Scientist: How does a nanobody grip a surface that mixes greasy side chains with small polar ones and an acid? The site lies on an acyl carrier protein from Streptosporangiaceae, mostly on helices bearing phenylalanine, leucine, valine, serine, threonine and glutamate.

The target is: MTELEELIGDVISAVGGLSPPVDAVFFESGVTSVMLPALHEKIRRRTGRDFPLTAFFAHPTIRSLAAYLDGPLAAPEPLNDRPQGLAAARRNLRAQLMQRKG

The starting nanobody, numbered sequentially rather than by an antibody scheme, is: QVQLQESGGGLVQAGGSLRLSCAASGRIGIINFMAWFRQTPGKEREFVAAILFDLGLPLYADSVKGRLTISRGNAKNTVSLQMNVLKPDDTAVYYCAANVQSGSKNKFYWGQGTQVTVSS

Co-folded model of the target and the binder:
Amino acid sequence: MTELEELIGDVISAVGGLSPPVDAVFFESGVTSVMLPALHEKIRRRTGRDFPLTAFFAHPTIRSLAAYLDGPLAAPEPLNDRPQGLAAARRNLRAQLMQRKG
Amino acid sequence: QVQLQESGGGLVQAGGSLRLSCAASGRIGIINFMAWFRQTPGKEREFVAAILFDLGLPLYADSVKGRLTISRGNAKNTVSLQMNVLKPDDTAVYYCAANVQSGSKNKFYWGQGTQVTVSS
């Protein structure tokens, strides 16, 4: 079990009191949709890795999510993550960072 | 046991629109979320959109943001996927999925899929 796998498992345990196996689908193991914002925040804070909330659906196991986070996420995501003006993307990111106050 | 039935697929020209629908039936406890995935031959199944029932929160893959809208349907335990400005790259089999709470366990169900073909 990798460091990222252990970290994700620890966060799931802290938020929901759950201990899913690393290959079990989150949503079949007791993780609910209302838990996802908290899981997202805590994993981002502990790893320093920025990832979309949709990653829980695209990589729905501890192992697959850990593999995704261990990939090319070492740098911050580009500010322009859809085809719209750069100024709008920068405003959205700045507001997000000010809310986190990390 | 939950059954998912998709409808609304078909052939459409690029730039056109389709509306997919998915209805859950059977022993439906509490739906945590419903989602759409898609698959093209030779590729892995890809997340498209989800709607979290408790939060009322829609989520979208980056590849479809601004063009697709997931919403709960008029009928109970139904979701729709409004697909606008369709591109040939959107051609795929679209699968409905549901995460349903059954007692203390959540179960994840898949539909049979509906073909969407976008001609250039």

Colleague: All structures and binding changes here are computed, with no measurement to confirm them. Every replacement is in the binder, and each design is compared with the parent sequence, the best so far.

Scientist: True or false: methionine in place of Ala50, in CDR2, would favor binding.

Colleague: False; it is predicted to disfavor binding strongly. Ala50 rests against target Phe57, and the methionine design has no reliable pose. There may be room for only a small side chain.

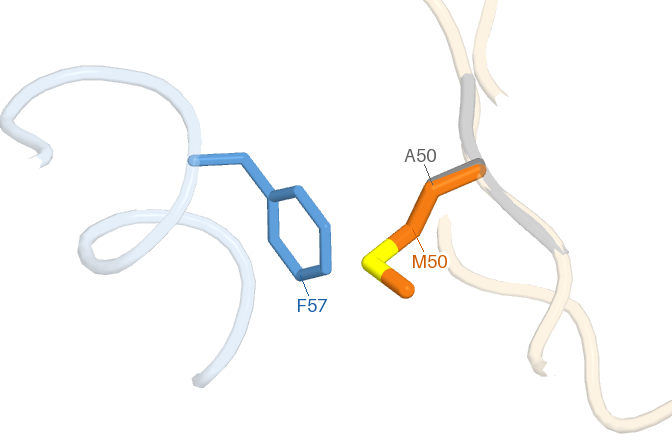
Methionine in place of Ala50 near target Phe57, overlaid on the parent's pose, with the old side chain gray, the new one orange and target residues blue. Here and below, any dashes link polar atoms that lie close in one sampled model; only those that persist from model to model count as bonds in the text.

Scientist: Would glutamate in place of Phe108, in CDR3, make a stronger or weaker candidate?

Colleague: Weaker, by prediction. Phe108 lies against target Glu28, and this design cannot be placed with confidence. Losing the ring and putting one acid beside another could both hurt.

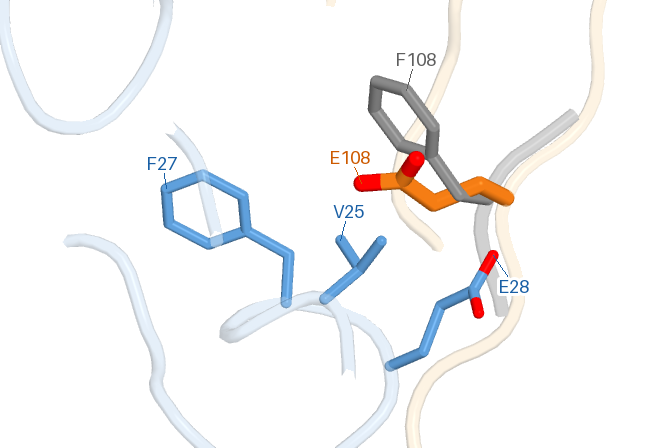
Glutamate in place of Phe108, overlaid on the parent's pose, with target Val25, Phe27 and Glu28.

Scientist: Gain, loss or no change from methionine in place of Phe33, in CDR1?

Colleague: A predicted loss. Phe33 touches target Phe27 and Phe57, whereas methionine leaves the pose uncertain. A flexible chain probably substitutes poorly for a flat ring among aromatic partners.

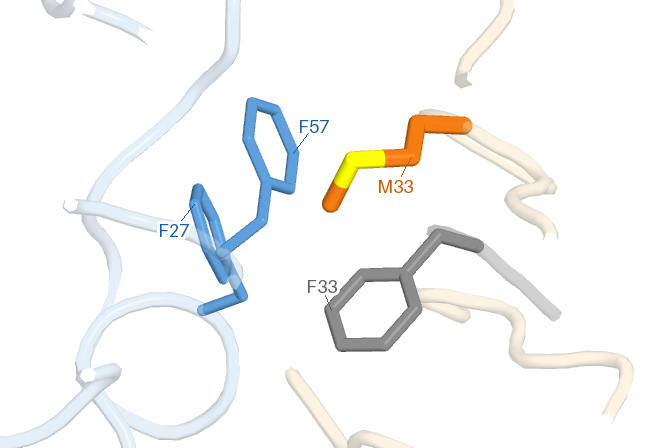
Methionine in place of Phe33, with target Phe27 and Phe57.

Scientist: Summarise the effect of phenylalanine in place of both Leu55 and Leu59, in CDR2.

Colleague: Reduced binding is expected. Leu55 meets target Val34 and Pro37, and Leu59 meets target Leu53 and Phe57. No dependable pose emerges with the rings. Crowding is plausible, but neither replacement can be blamed alone.

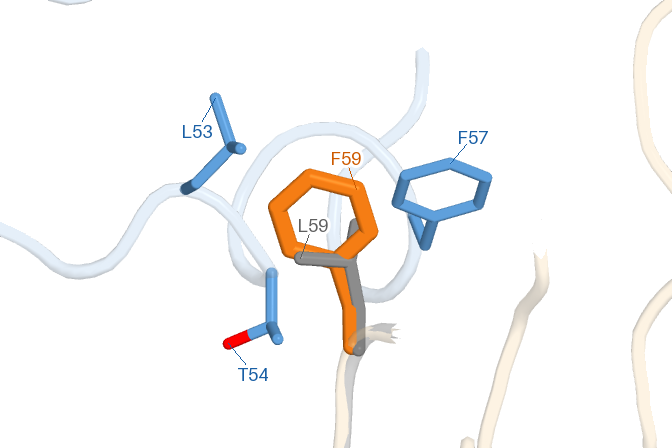
Phenylalanine in place of Leu59, overlaid on the parent's pose, with target Leu53, Thr54 and Phe57.

Scientist: How does glutamine in place of Asn99, in CDR3, change affinity?

Colleague: It is predicted to raise it greatly. Asparagine touches target Phe27 and hydrogen-bonds to its backbone. Glutamine does the same and also bonds to the backbone of target Val31, presumably because its amide reaches farther. The pose shifts, and binder Phe33 picks up target Ser33. Gln99 joins the parent sequence.

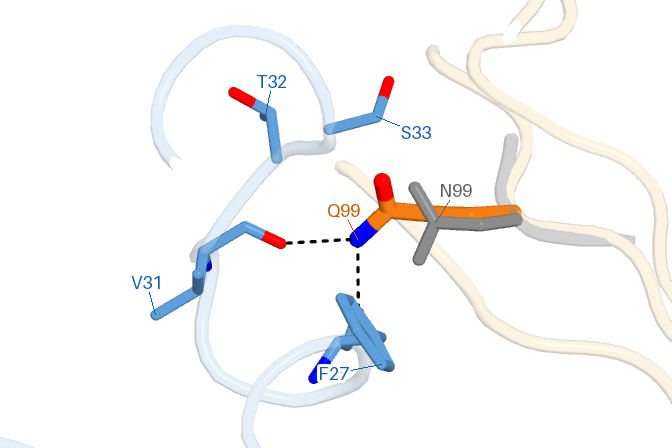
Glutamine in place of Asn99, with the old binder overlaid on the new pose, beside target Phe27, Val31, Thr32 and Ser33.

Scientist: True or false: phenylalanine in place of Leu52, in CDR2, would favor binding.

Colleague: False; the prediction is weaker binding. The ring keeps leucine's contacts with target Ser33 and Phe57 and adds target Leu36 and Leu53. However, the binder shifts and its Leu55 leaves target Pro37, so the bulk may cost a better fit nearby.

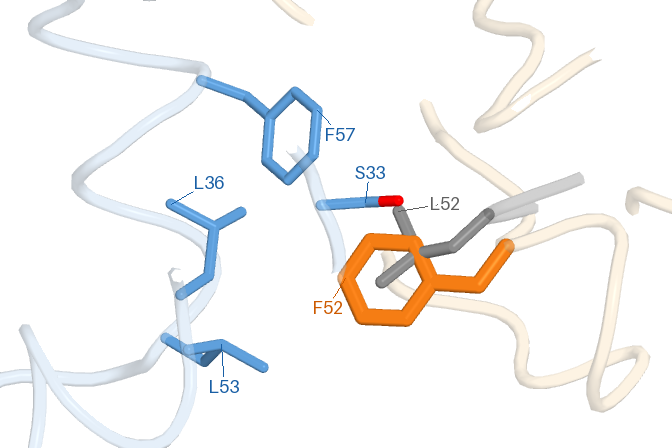
Phenylalanine in place of Leu52, with target Ser33, Leu36, Leu53 and Phe57.

Scientist: Is the candidate stronger or weaker with lysine in place of Gln101, in CDR3?

Colleague: Stronger, as modelled. Neither residue touches the target consistently. The pose moves and binder Gln99 stops packing against target Phe27, but the contacts don't explain the gain. Lys101 is carried forward.

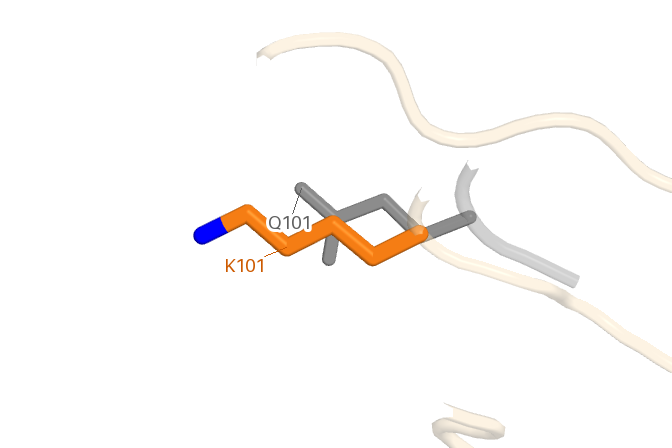
Lysine in place of Gln101, with no target residue close enough to draw.

Scientist: Gain, loss or no change from arginine in place of Gln99?

Colleague: A large predicted loss. Glutamine bonds to the backbone of target Phe27 and Val31 and leans on target Thr32. In a shifted pose, arginine keeps all that, bonds to target Gly30's backbone, and presses against Phe27 and Gly30. The contacts alone don't explain the loss; perhaps a long, charged group is costly to bury here.

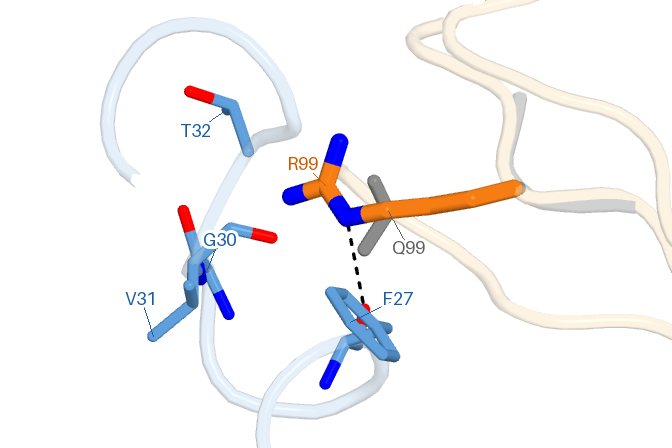
Arginine in place of Gln99, with the old binder overlaid on the new pose, beside target Phe27, Gly30, Val31 and Thr32.

Scientist: Summarise the consequence of threonine in place of Phe33.

Colleague: Sharply reduced binding, by prediction. The ring spans target Phe27, Ser33 and Phe57, while threonine reaches only Phe57 and the pose changes. Taken with methionine, this suggests the position needs a broad aromatic face.

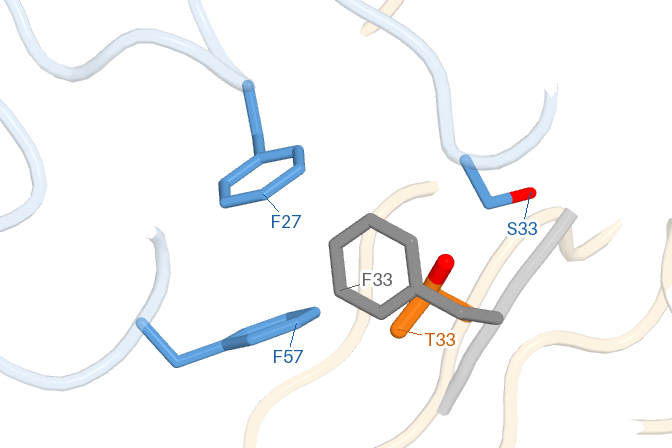
Threonine in place of Phe33, with target Phe27, Ser33 and Phe57.

Scientist: What does methionine in place of Gln99 do to affinity?

Colleague: It is expected to lower it. Methionine touches target Phe27 but gives up glutamine's backbone bonds and its contact with target Thr32. As the binder moves, its Asn32 rearranges its bonding to target Ser33, its Leu55 gains target Val34, and its Phe108 loses target Phe27. The new contacts apparently cannot make up for the missing amide.

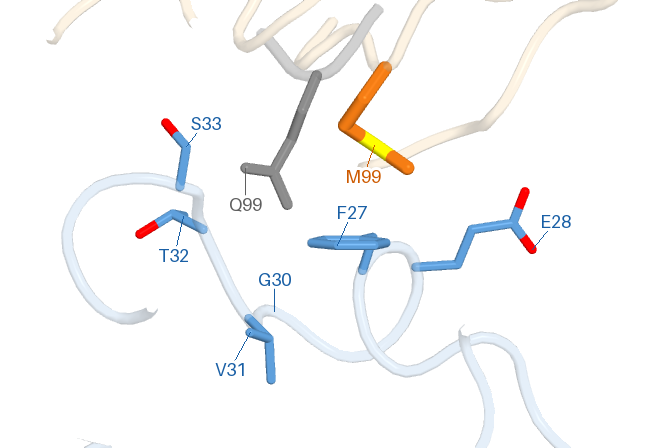
Methionine in place of Gln99, with target Phe27, Glu28, Gly30, Val31, Thr32 and Ser33.

Scientist: True or false: leucine in place of Gln99 would favor binding.

Colleague: False; it is computed to weaken binding. Leucine also trades the hydrogen bonds for packing against target Phe27, and the pose shifts, taking binder Phe108 off that ring. The target's backbone here seems to need a polar partner.

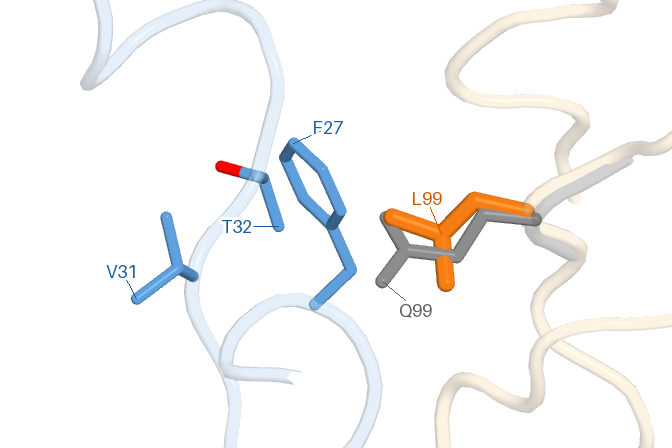
Leucine in place of Gln99, with the old binder overlaid on the new pose, beside target Phe27, Val31 and Thr32.

Scientist: Would threonine in place of Pro58, in CDR2, make a stronger or weaker candidate?

Colleague: Stronger, the prediction says. Neither residue has a lasting target contact. Binder Leu55 gains target Val34, while binder Asn32 loses its backbone bond to target Ser33. Removing proline's constraint may let the loop settle differently. The parent sequence takes Thr58.

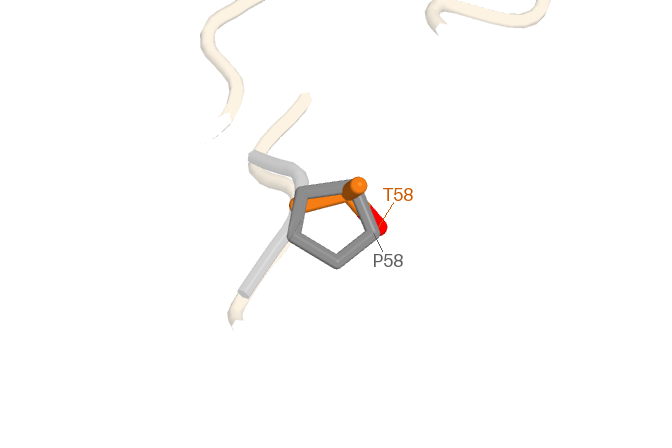
Threonine in place of Pro58, with no target residue close enough to draw.

Scientist: Gain, loss or no change from tyrosine in place of Lys107, in CDR3?

Colleague: Essentially no predicted change. Neither side chain engages the target steadily, which may be why the swap matters little. Lys107 stays.

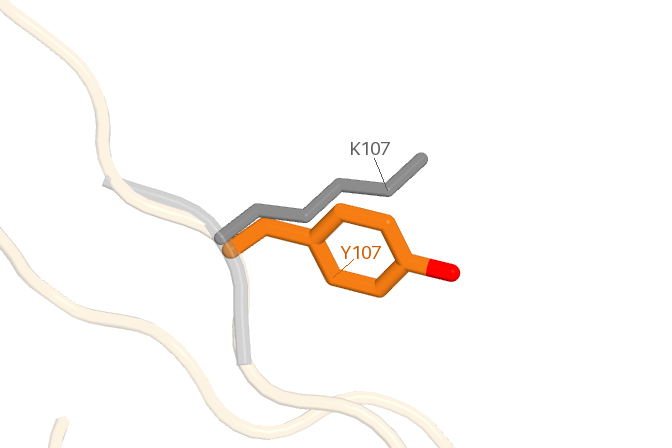
Tyrosine in place of Lys107, with no target residue close enough to draw.

Scientist: Summarise the effect of valine in place of Leu52 together with lysine in place of Phe108.

Colleague: Much weaker binding is predicted. Valine keeps target Phe57 but loses target Ser33. Lysine stays against target Glu28, without a salt bridge, and loses target Phe27. Binder Gln99 also exchanges target Thr32 for Phe27. Both replacements shed packing, so their shares cannot be separated.

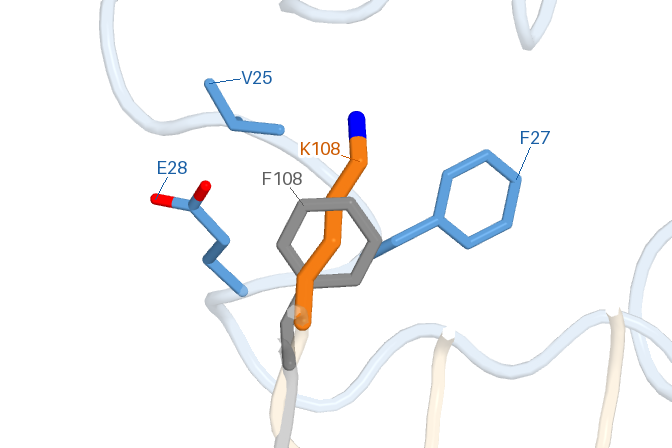
Lysine in place of Phe108, with target Val25, Phe27 and Glu28.

Scientist: How does aspartate in place of Leu59 change affinity?

Colleague: It lowers the modelled affinity steeply. Leucine covers target Leu53, Thr54 and Phe57; aspartate retains only Thr54, though binder Leu55 gains target Ser33. A short, charged side chain probably suits this greasy patch badly.

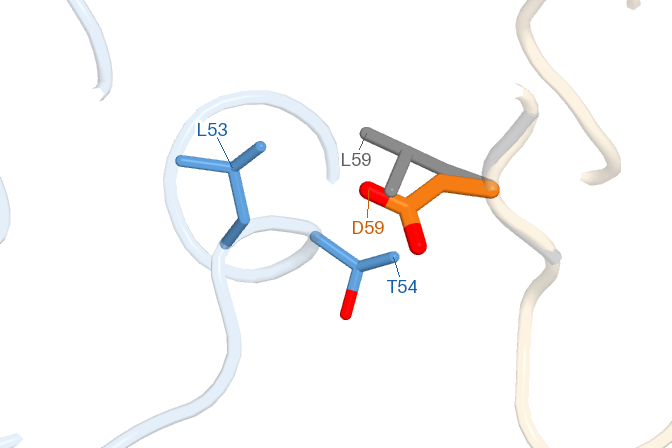
Aspartate in place of Leu59, with the old binder overlaid on the new pose, beside target Leu53 and Thr54.

Scientist: True or false: glycine in place of Ser104 with tyrosine in place of Phe108, both in CDR3, would favor binding.

Colleague: True, as predicted. Tyrosine preserves the ring's contacts with target Phe27 and Glu28 and extends to target Val25. Position 104 has no regular target contact either way, but glycine could alter the loop, so the credit belongs to the pair. Both enter the parent sequence.

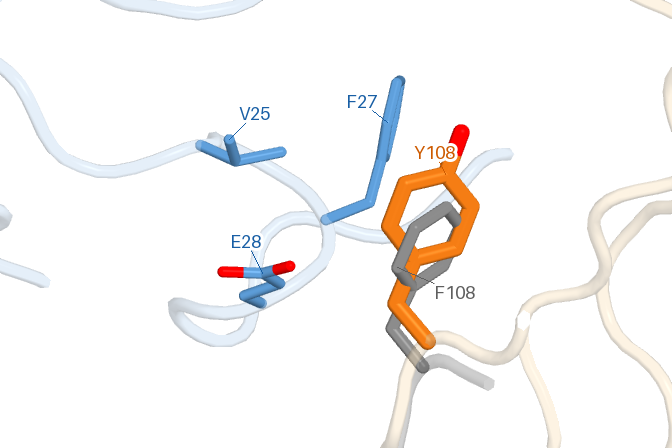
Tyrosine in place of Phe108, with target Val25, Phe27 and Glu28.

Scientist: Stronger or weaker with asparagine in place of Tyr108?

Colleague: Far weaker, by prediction. In an altered pose, asparagine still touches target Phe27 and Glu28 and adds a bond to Phe27's backbone, but loses target Val25. That bond seems poor compensation for an aromatic surface.

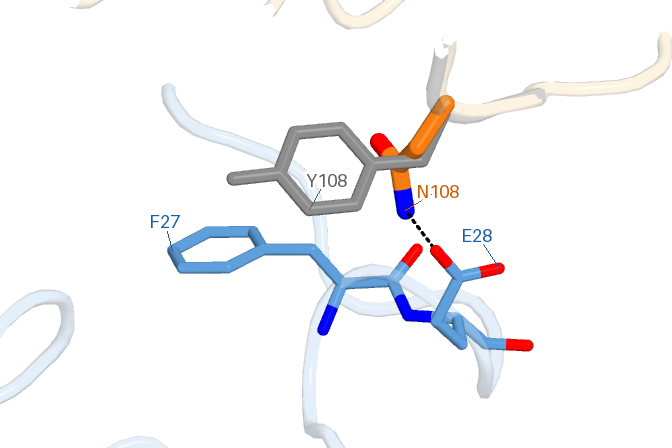
Asparagine in place of Tyr108, with the old binder overlaid on the new pose, beside target Phe27 and Glu28.

Scientist: Gain, loss or no change from aspartate in place of Gly103, in CDR3?

Colleague: No appreciable change is expected. Neither residue holds a contact with the target, and binder Leu59 slips off target Thr54 at little apparent cost. Gly103 stays.

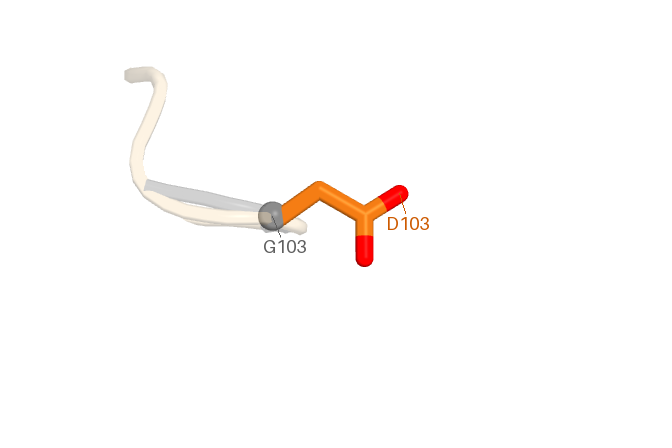
Aspartate in place of Gly103, with the old binder overlaid on the new pose and no target residue close enough to draw.

Scientist: Which design is best overall?

Colleague: The one carrying Thr58, Gln99, Lys101, Gly104 and Tyr108. It is predicted to bind far better than the starting nanobody, with a confidently modelled interface.

Its sequence is: QVQLQESGGGLVQAGGSLRLSCAASGRIGIINFMAWFRQTPGKEREFVAAILFDLGLTLYADSVKGRLTISRGNAKNTVSLQMNVLKPDDTAVYYCAAQVKSGGKNKYYWGQGTQVTVSS

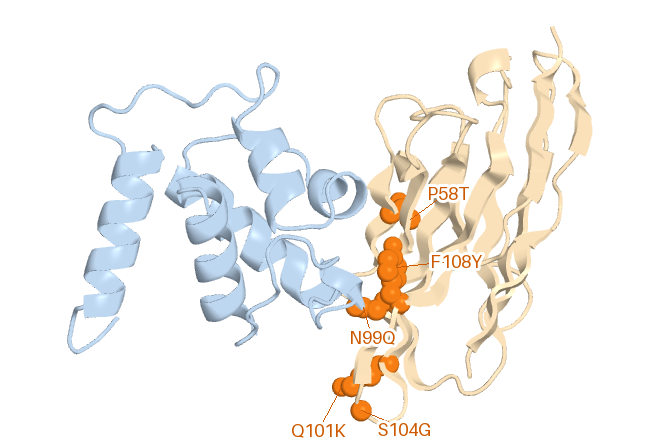
The whole final complex, with the target pale blue, the binder pale orange and side chains that differ from the start as orange spheres.

Scientist: What does this target want from a binder?

Colleague: The predictions favor a close hydrophobic fit around target Phe57, made by the binder's aromatic Phe33, small Ala50, medium-sized Leu52 and Leu59, and framework Phe47, which is never varied. Alongside, binder Asp54 and Leu55 cover target Val34, and binder Asn32 bonds to target Ser33.

They also favor glutamine at binder position 99, a neutral amide long enough to reach the backbone of target Phe27 and Val31, and an aromatic ring at 108 against target Phe27 and Glu28. Threonine at 58 and lysine at 101 are preferred without steady contacts of their own.

What they disfavor is extra bulk at 50 or 52, loss of the ring at 33 or 108, an acid at 59, and arginine or a purely greasy side chain at 99, even when the replacement brings new contacts.